# Tuning a nanobody against an integrase DNA-binding domain

The target is an integrase DNA-binding domain-containing protein from unclassified Betaproteobacteria: MNLSDAAIRRAKTPSKPTKLSDGLGLYLYMTPAGGKLWRFKYRFHGKEKVMSFGGYPDVPLAEARNFRDAARRLVARQLDPMAVRKEQEAAARFAMSNSFAAVARQWWHHWKADRTEKHTQSVLIDA

The starting nanobody, numbered sequentially rather than by an antibody scheme: QVQLQESGGGLVQAGGSLRLSCKASGISFIFDEMTWYRQAPGKERELVALIITGEGPWTVDSVKGRFTISRDNVQNTVYLEMNNLKPEDTAVYYCNAFDDRDGESYWGQGTQVTVSS

The two are predicted to dock like this:
Amino acid sequence: MNLSDAAIRRAKTPSKPTKLSDGLGLYLYMTPAGGKLWRFKYRFHGKEKVMSFGGYPDVPLAEARNFRDAARRLVARQLDPMAVRKEQEAAARFAMSNSFAAVARQWWHHWKADRTEKHTQSVLIDA
Amino acid sequence: QVQLQESGGGLVQAGGSLRLSCKASGISFIFDEMTWYRQAPGKERELVALIITGEGPWTVDSVKGRFTISRDNVQNTVYLEMNNLKPEDTAVYYCNAFDDRDGESYWGQGTQVTVSS
């Protein structure tokens, strides 16, 4: 039987690091400090890798399962979900940096001489 | 390429102290999890201590109160302070780091700790 939210809440804080499996590579990593961290174990090009999805309860069981299923679809397509995440995070930082710079530049011009149109910058990220 | 280098091992009398260091190099690091393992002759490698980002440090019961794990993110180094050492602590100590950003786990080559009675 896979995990349930009730089982997770009832689980005692372990005396040593412990893994509670939900199947298909997803498990909850429980620490003696009381941490409950979602992890996904997978294989990619002959290498065993682990991916974190965040902590319970901020990331509930259903959301962790959605992350696992999305990562599994990428693996089936011969894409490394860790590499995809890193590209998405890098693209988000670049878009945020450009958006901040653009807003600051527009504000500077508005203050000095003529008003400039404020532009909404779209974040262009593919999964 | 990411590399972990342990240091600080050696021969020490029972009751003595050592500080192990594990310095990471290769890329900019804040690892999600840093772990010390040890392996005594003829035994399986066992978890000794860990530190997870956002969590407090943890040590196995057999070394609790004697060993302390800590990290210095500026120097990309994790430490294992070992006090009141006993002959049963004799082992090769390995540093392990897990980086959520690449999904990889890295191992050092190990450092020998020998505690004489």

Every structure here is a prediction, and every outcome is inferred from those predictions rather than measured.

## The CDR3 and CDR2 loops

The first candidate, Gly103Gln in the binder's CDR3, ranks worse than the starting design, which remains the parent sequence. Glutamine adds a side chain and gives up glycine's backbone freedom, but neither version docks convincingly, so no contact can be blamed.

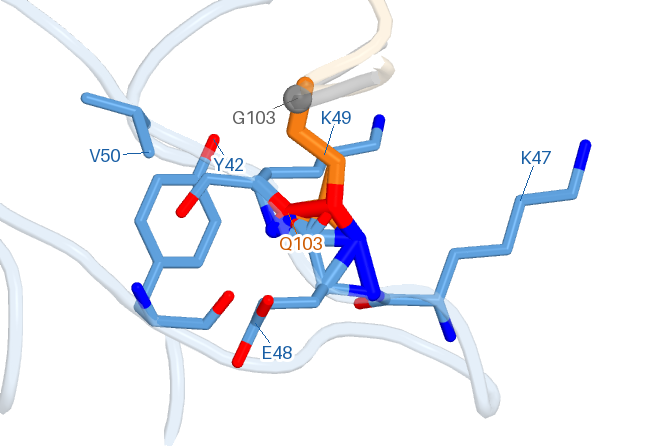
Gly103Gln near target Lys47, Glu48, Lys49 and Val50, with the old binder laid onto the new pose; close-ups show the old side chain gray, the new one orange and target residues blue. In every panel, a dashed line is a polar contact in that particular model; a bond that most other predictions lack is treated as absent in the text.

Asp100Ser, also in CDR3, ranks level with the parent sequence and is not kept. It trades a negative charge for a small hydroxyl group, and the binder's placement is uncertain either way.

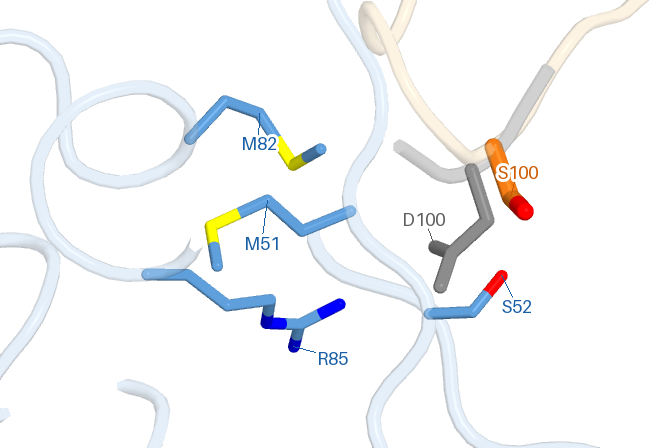
Asp100Ser with target Met51, Ser52, Met82 and Arg85.

In CDR2, Glu55Ser ranks lower. The side chain loses both reach and charge, though without a trustworthy pose for either version, we cannot say which matters.

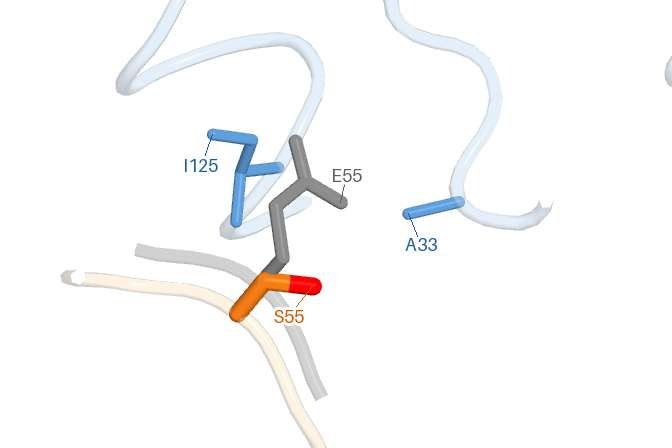
Glu55Ser with target Ala33 and Ile125, the old binder laid onto the new pose.

Next door, Gly56Pro ranks higher and becomes the parent sequence. The previously unplaced binder now docks credibly, with the proline ring against Ala33 in a target loop. Proline restricts the backbone far more than glycine, so it may steady CDR2 as well as supply a small nonpolar contact.

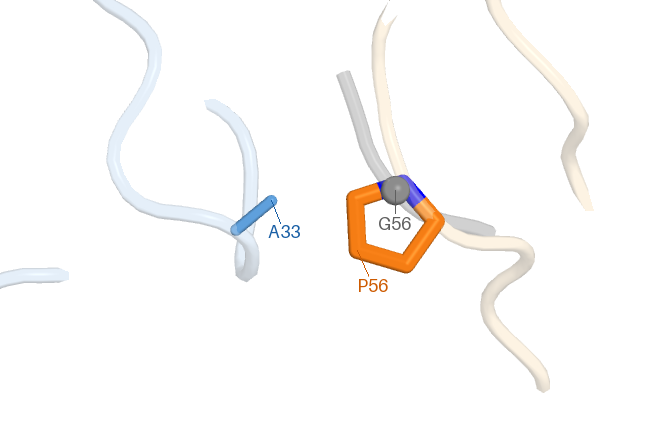
Gly56Pro beside target Ala33.

Phe98Leu in CDR3 ranks better and is carried forward. The phenylalanine rests against Arg39 and Val50 on the target's strands, whereas leucine only grazes them. Less contact does not obviously explain a gain; perhaps the smaller side chain lets its neighbours settle more comfortably.

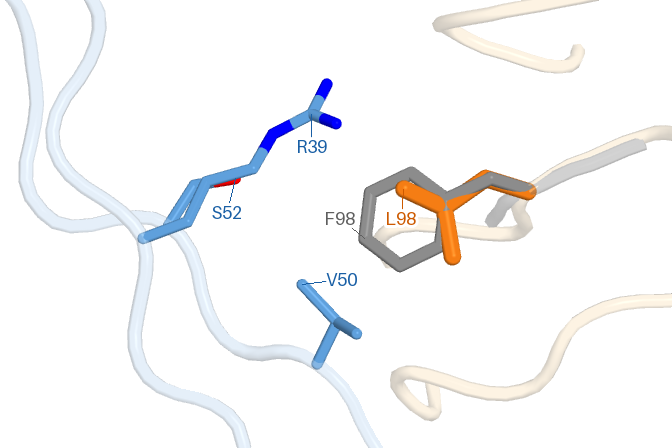
Phe98Leu with target Arg39, Val50 and Ser52.

With Asp102Glu, the ranking is essentially unchanged, so aspartate stays. Both versions of this CDR3 residue hydrogen-bond through their backbone to target Lys49, and the longer glutamate also forms a salt bridge with Lys86 on a target helix. Exposed charges are already well solvated by water, which may be why pairing them adds so little.

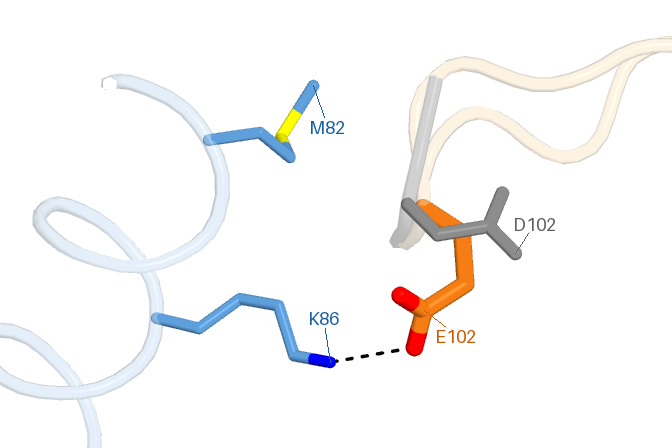
Asp102Glu with target Met82 and Lys86.

## CDR contacts along the target's strands and loops

Trp58Met in CDR2 ranks far lower. The tryptophan hydrogen-bonds to the backbone of target Ser15 and lies against Lys16, Pro17 and Pro32; with methionine, the binder has no dependable placement. A flexible hydrophobic chain offers neither the broad ring that suits proline surfaces nor the ring NH that donates a hydrogen bond.

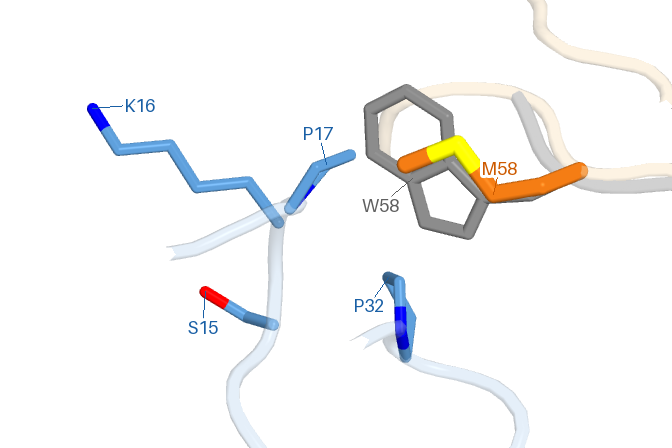
Trp58Met with target Ser15, Lys16, Pro17 and Pro32, the variant laid onto the earlier design's pose.

The CDR3 pair Arg101Ala+Glu104Asp ranks worse. Position 101 only brushes target Met82 and Lys86, as either arginine or alanine. Glu104 forms a salt bridge with target Lys47 and leans on Lys49, while Asp104 pairs with both lysines, and the binder's Asp102 gains a salt bridge to Lys86. The added charge pairing evidently does not secure a better rank, but the loss cannot be assigned to either swap alone.

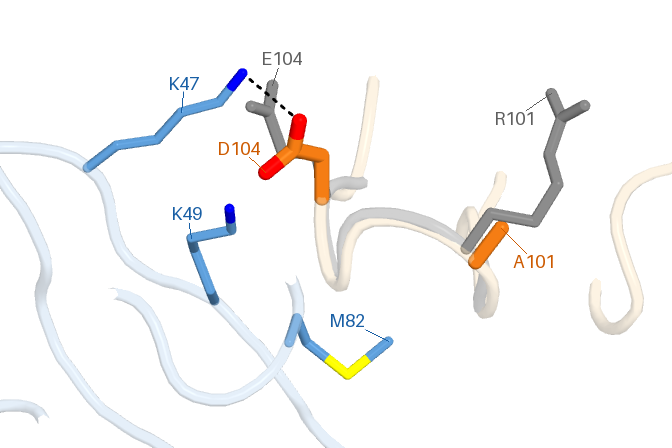
Arg101Ala+Glu104Asp with target Lys47, Lys49 and Met82.

Reversing a CDR1 charge with Glu33Lys ranks much worse. The glutamate makes a salt bridge with target Arg39, and the lysine version no longer docks reliably. The likely cause is the loss of that pairing, perhaps aggravated by a positive charge facing the arginine.

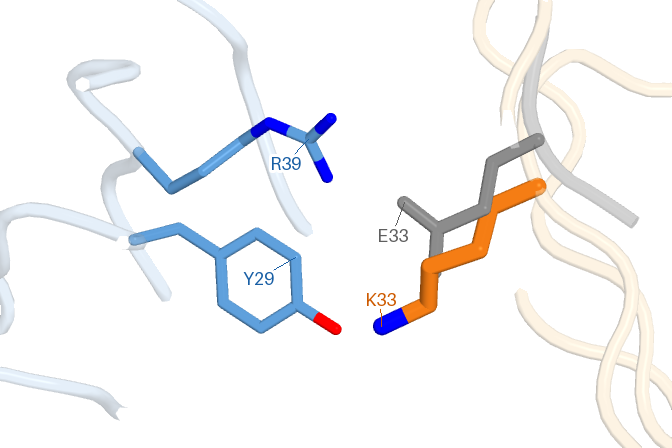
Glu33Lys with target Tyr29 and Arg39.

Ile52Trp+Leu98Met ranks far below the parent sequence. Beforehand, Ile52 in CDR2 lightly contacts target Tyr29 and Thr31, and Leu98 in CDR3 skims Arg39 and Val50. Afterwards, the pose is too uncertain to read. Tryptophan may be too bulky here, since a light contact need not mean spare room, but the methionine could also contribute.

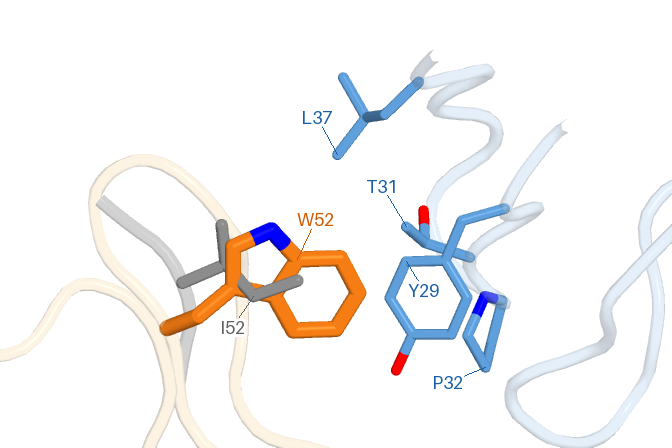
Ile52Trp with target Tyr29, Thr31, Pro32 and Leu37.

Trp58Phe also ranks far lower, and the docking again becomes unreliable. Phenylalanine keeps an aromatic ring, but it has less surface for target Lys16, Pro17 and Pro32 and no donor for the Ser15 backbone. Together with the methionine result, this suggests that the site needs tryptophan's size, its hydrogen bond, or both.

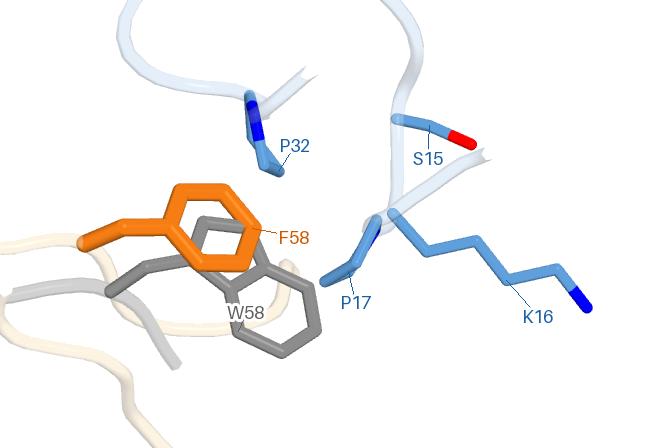
Trp58Phe with target Ser15, Lys16, Pro17 and Pro32.

Asp100Leu ranks higher and joins the parent sequence. The aspartate sits at the fringe of target Met82 and Arg85, while leucine lightly touches Arg39, Val50, Ser52 and Met82. Elsewhere, the binder's Glu33 now hydrogen-bonds to and rests against target Tyr29, and its Ile52 closes in on Thr31.

A nonpolar side chain plausibly suits the valine and methionine here and helps the whole binder seat itself. Serine made no difference at this position, hinting that removing the charge is not enough, although that test used a parent sequence with an uncertain pose.

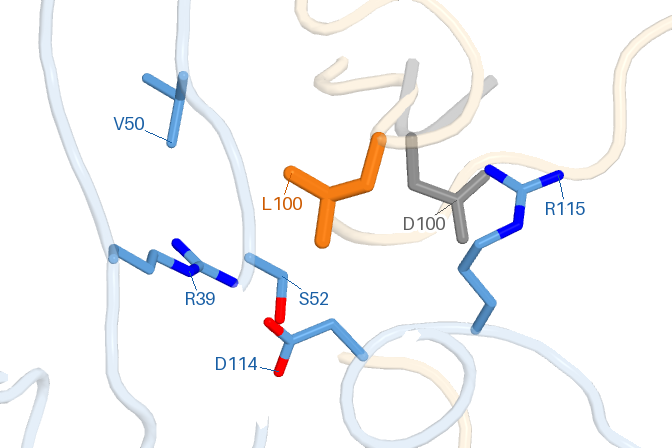
Asp100Leu with target Arg39, Val50, Ser52, Asp114 and Arg115, the old binder laid onto the new pose.

Asp32Tyr+Ile52Trp ranks much lower and leaves the binder without a credible pose. Asp32 in CDR1 has no consistent target contact to lose, whereas Ile52 sits against target Thr31. Both candidates containing Trp52 fare badly, which makes crowding there a reasonable suspicion, but that swap is never tested alone.

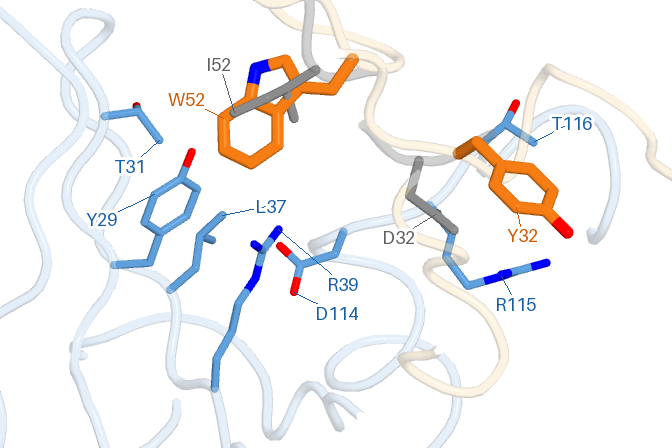
Asp32Tyr+Ile52Trp with target Tyr29, Thr31, Leu37 and Arg39, the variant laid onto the earlier design's pose.

## The target's Lys47–Lys49 strand and the surface around Tyr29

Pro56Ala+Glu104Leu ranks better, and both swaps enter the parent sequence. In CDR2, alanine makes lighter contact with target Ala33 than proline does. In CDR3, leucine gives up the salt bridge to target Lys47 and instead lies along Lys47 and Lys49. The binder also loses the hydrogen bond from Glu33 to target Tyr29 and the packing of Ile52 against Thr31.

Lysine has a long hydrocarbon stem beneath its charged tip, so a leucine can be a good partner for it. That is an appealing explanation, but neither swap is isolated here. The result does show that proline is dispensable in this combination; alanine also limits the backbone more than glycine does.

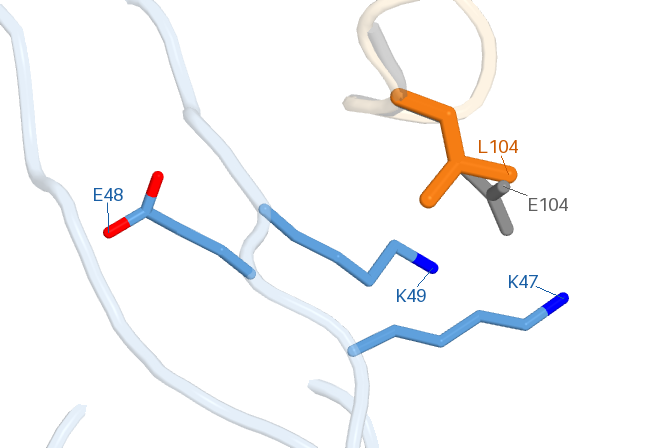
Glu104Leu with target Lys47, Glu48 and Lys49.

Glu33Met ranks far worse. The salt bridge to target Arg39 is no longer possible, and the model cannot place the binder with confidence. Methionine is neutral and roughly as long as glutamate, so repulsion is not needed to explain a collapse here. Taken with the lysine result, this points to the negative charge itself.

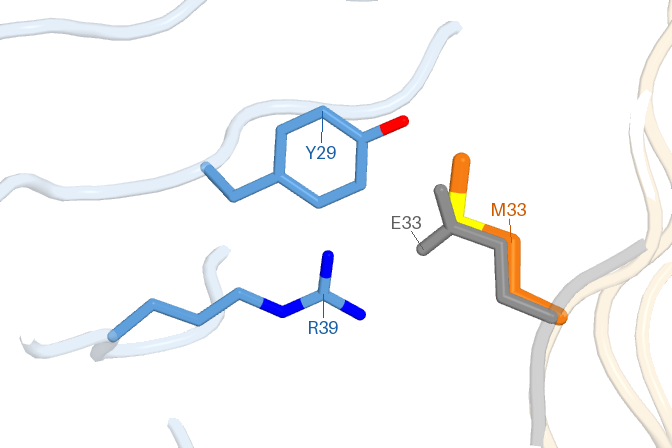
Glu33Met with target Tyr29 and Arg39, the variant laid onto the earlier design's pose.

Glu55Tyr ranks below the parent sequence. Glutamate hydrogen-bonds to target Thr31 and nestles against Thr31 and Ala33. Tyrosine keeps the Ala33 contact and reaches Gly35 and Leu37, but loses Thr31. The new packing apparently does not repay the lost polar contact, and the earlier drop with serine is also compatible with a need for glutamate's reach and hydrogen bonding.

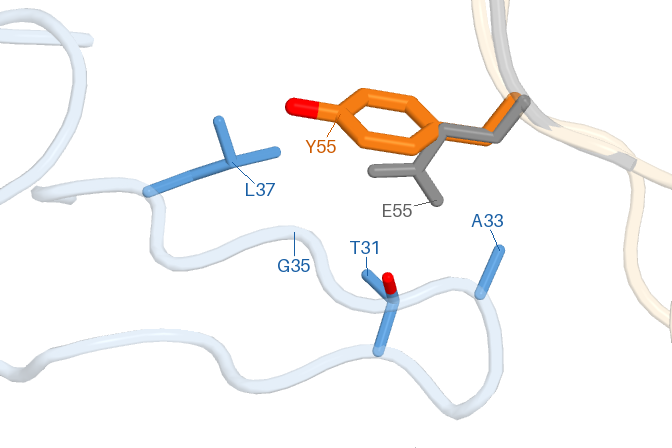
Glu55Tyr with target Thr31, Ala33, Gly35 and Leu37.

Leu104Arg ranks lower. Where leucine lies along target Lys47 and Lys49, arginine brings a positive charge close to Lys47. Repulsion and lost packing probably both count against it.

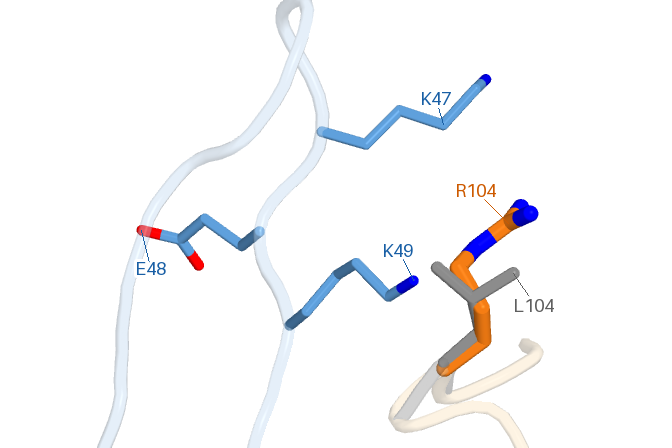
Leu104Arg with target Lys47, Glu48 and Lys49.

Ile52Met+Arg101Lys ranks about even with the parent sequence and is not adopted. Isoleucine just reaches target Tyr29 and Thr31, while methionine sits more firmly against Tyr29. At position 101, both arginine and lysine hydrogen-bond to target Lys86 through their backbone, a contact that needs no particular side chain. Both swaps seem tolerated, although opposing effects could be cancelling.

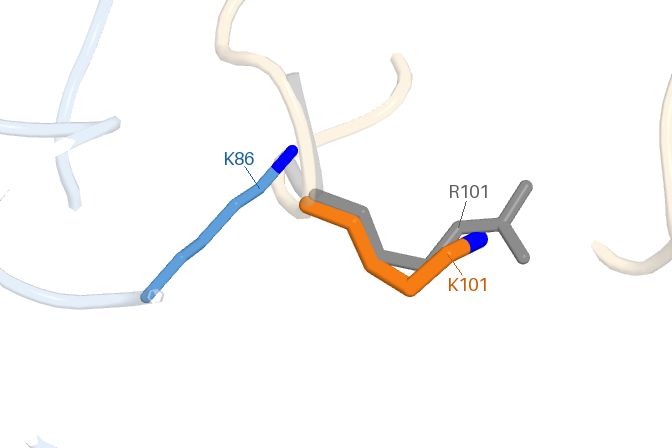
Arg101Lys beside target Lys86.

## The whole interface

The best design overall differs from the start by Gly56Ala+Phe98Leu+Asp100Leu+Glu104Leu: QVQLQESGGGLVQAGGSLRLSCKASGISFIFDEMTWYRQAPGKERELVALIITGEAPWTVDSVKGRFTISRDNVQNTVYLEMNNLKPEDTAVYYCNALDLRDGLSYWGQGTQVTVSS

It ranks far higher than the starting nanobody. Its predicted interface is only moderately confident, and whether it really binds is unknown.

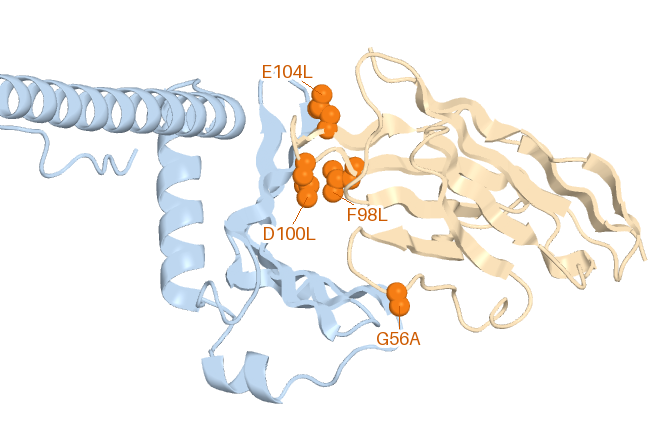
The final complex, with the target pale blue, the binder pale orange and the side chains that differ from the start as orange spheres.

## What this target wants from a binder

The predictions most strongly favor keeping two binder residues. Glu33 supplies a negative charge for target Arg39. Trp58 provides a broad ring for target Lys16, Pro17 and Pro32, plus a hydrogen bond to the Ser15 backbone. Every replacement tried at either position undoes the modelled docking. Nearby, the binder's Leu47 in the framework and Leu50 in CDR2 also rest on target Pro17, though neither is tested.

Elsewhere in CDR2, the models prefer glutamate at 55, hydrogen-bonded to target Thr31, and a compact residue less flexible than glycine at 56, beside Ala33. Position 52 appears to accept a medium-sized hydrophobic side chain.

In CDR3, they favor leucine at 98 and 100, near target Val50. Leucine at 104 also appears to suit the stems of Lys47 and Lys49, though it arrives alongside another swap. Between these, the binder's backbone carries the hydrogen bonds: Arg101 to target Lys86, Asp102 to Lys49, and Gly103 to the Val50 backbone. That glycine is worth retaining, as glutamine ranks lower.

The predictions argue against losing the acid at 33, shrinking the ring at 58, placing a positive charge at 104 and, less conclusively, putting tryptophan at 52. They also give no reason to collect salt bridges for their own sake: the pairing with target Arg39 looks essential, while extra ones to the target's lysines come with no gain in rank.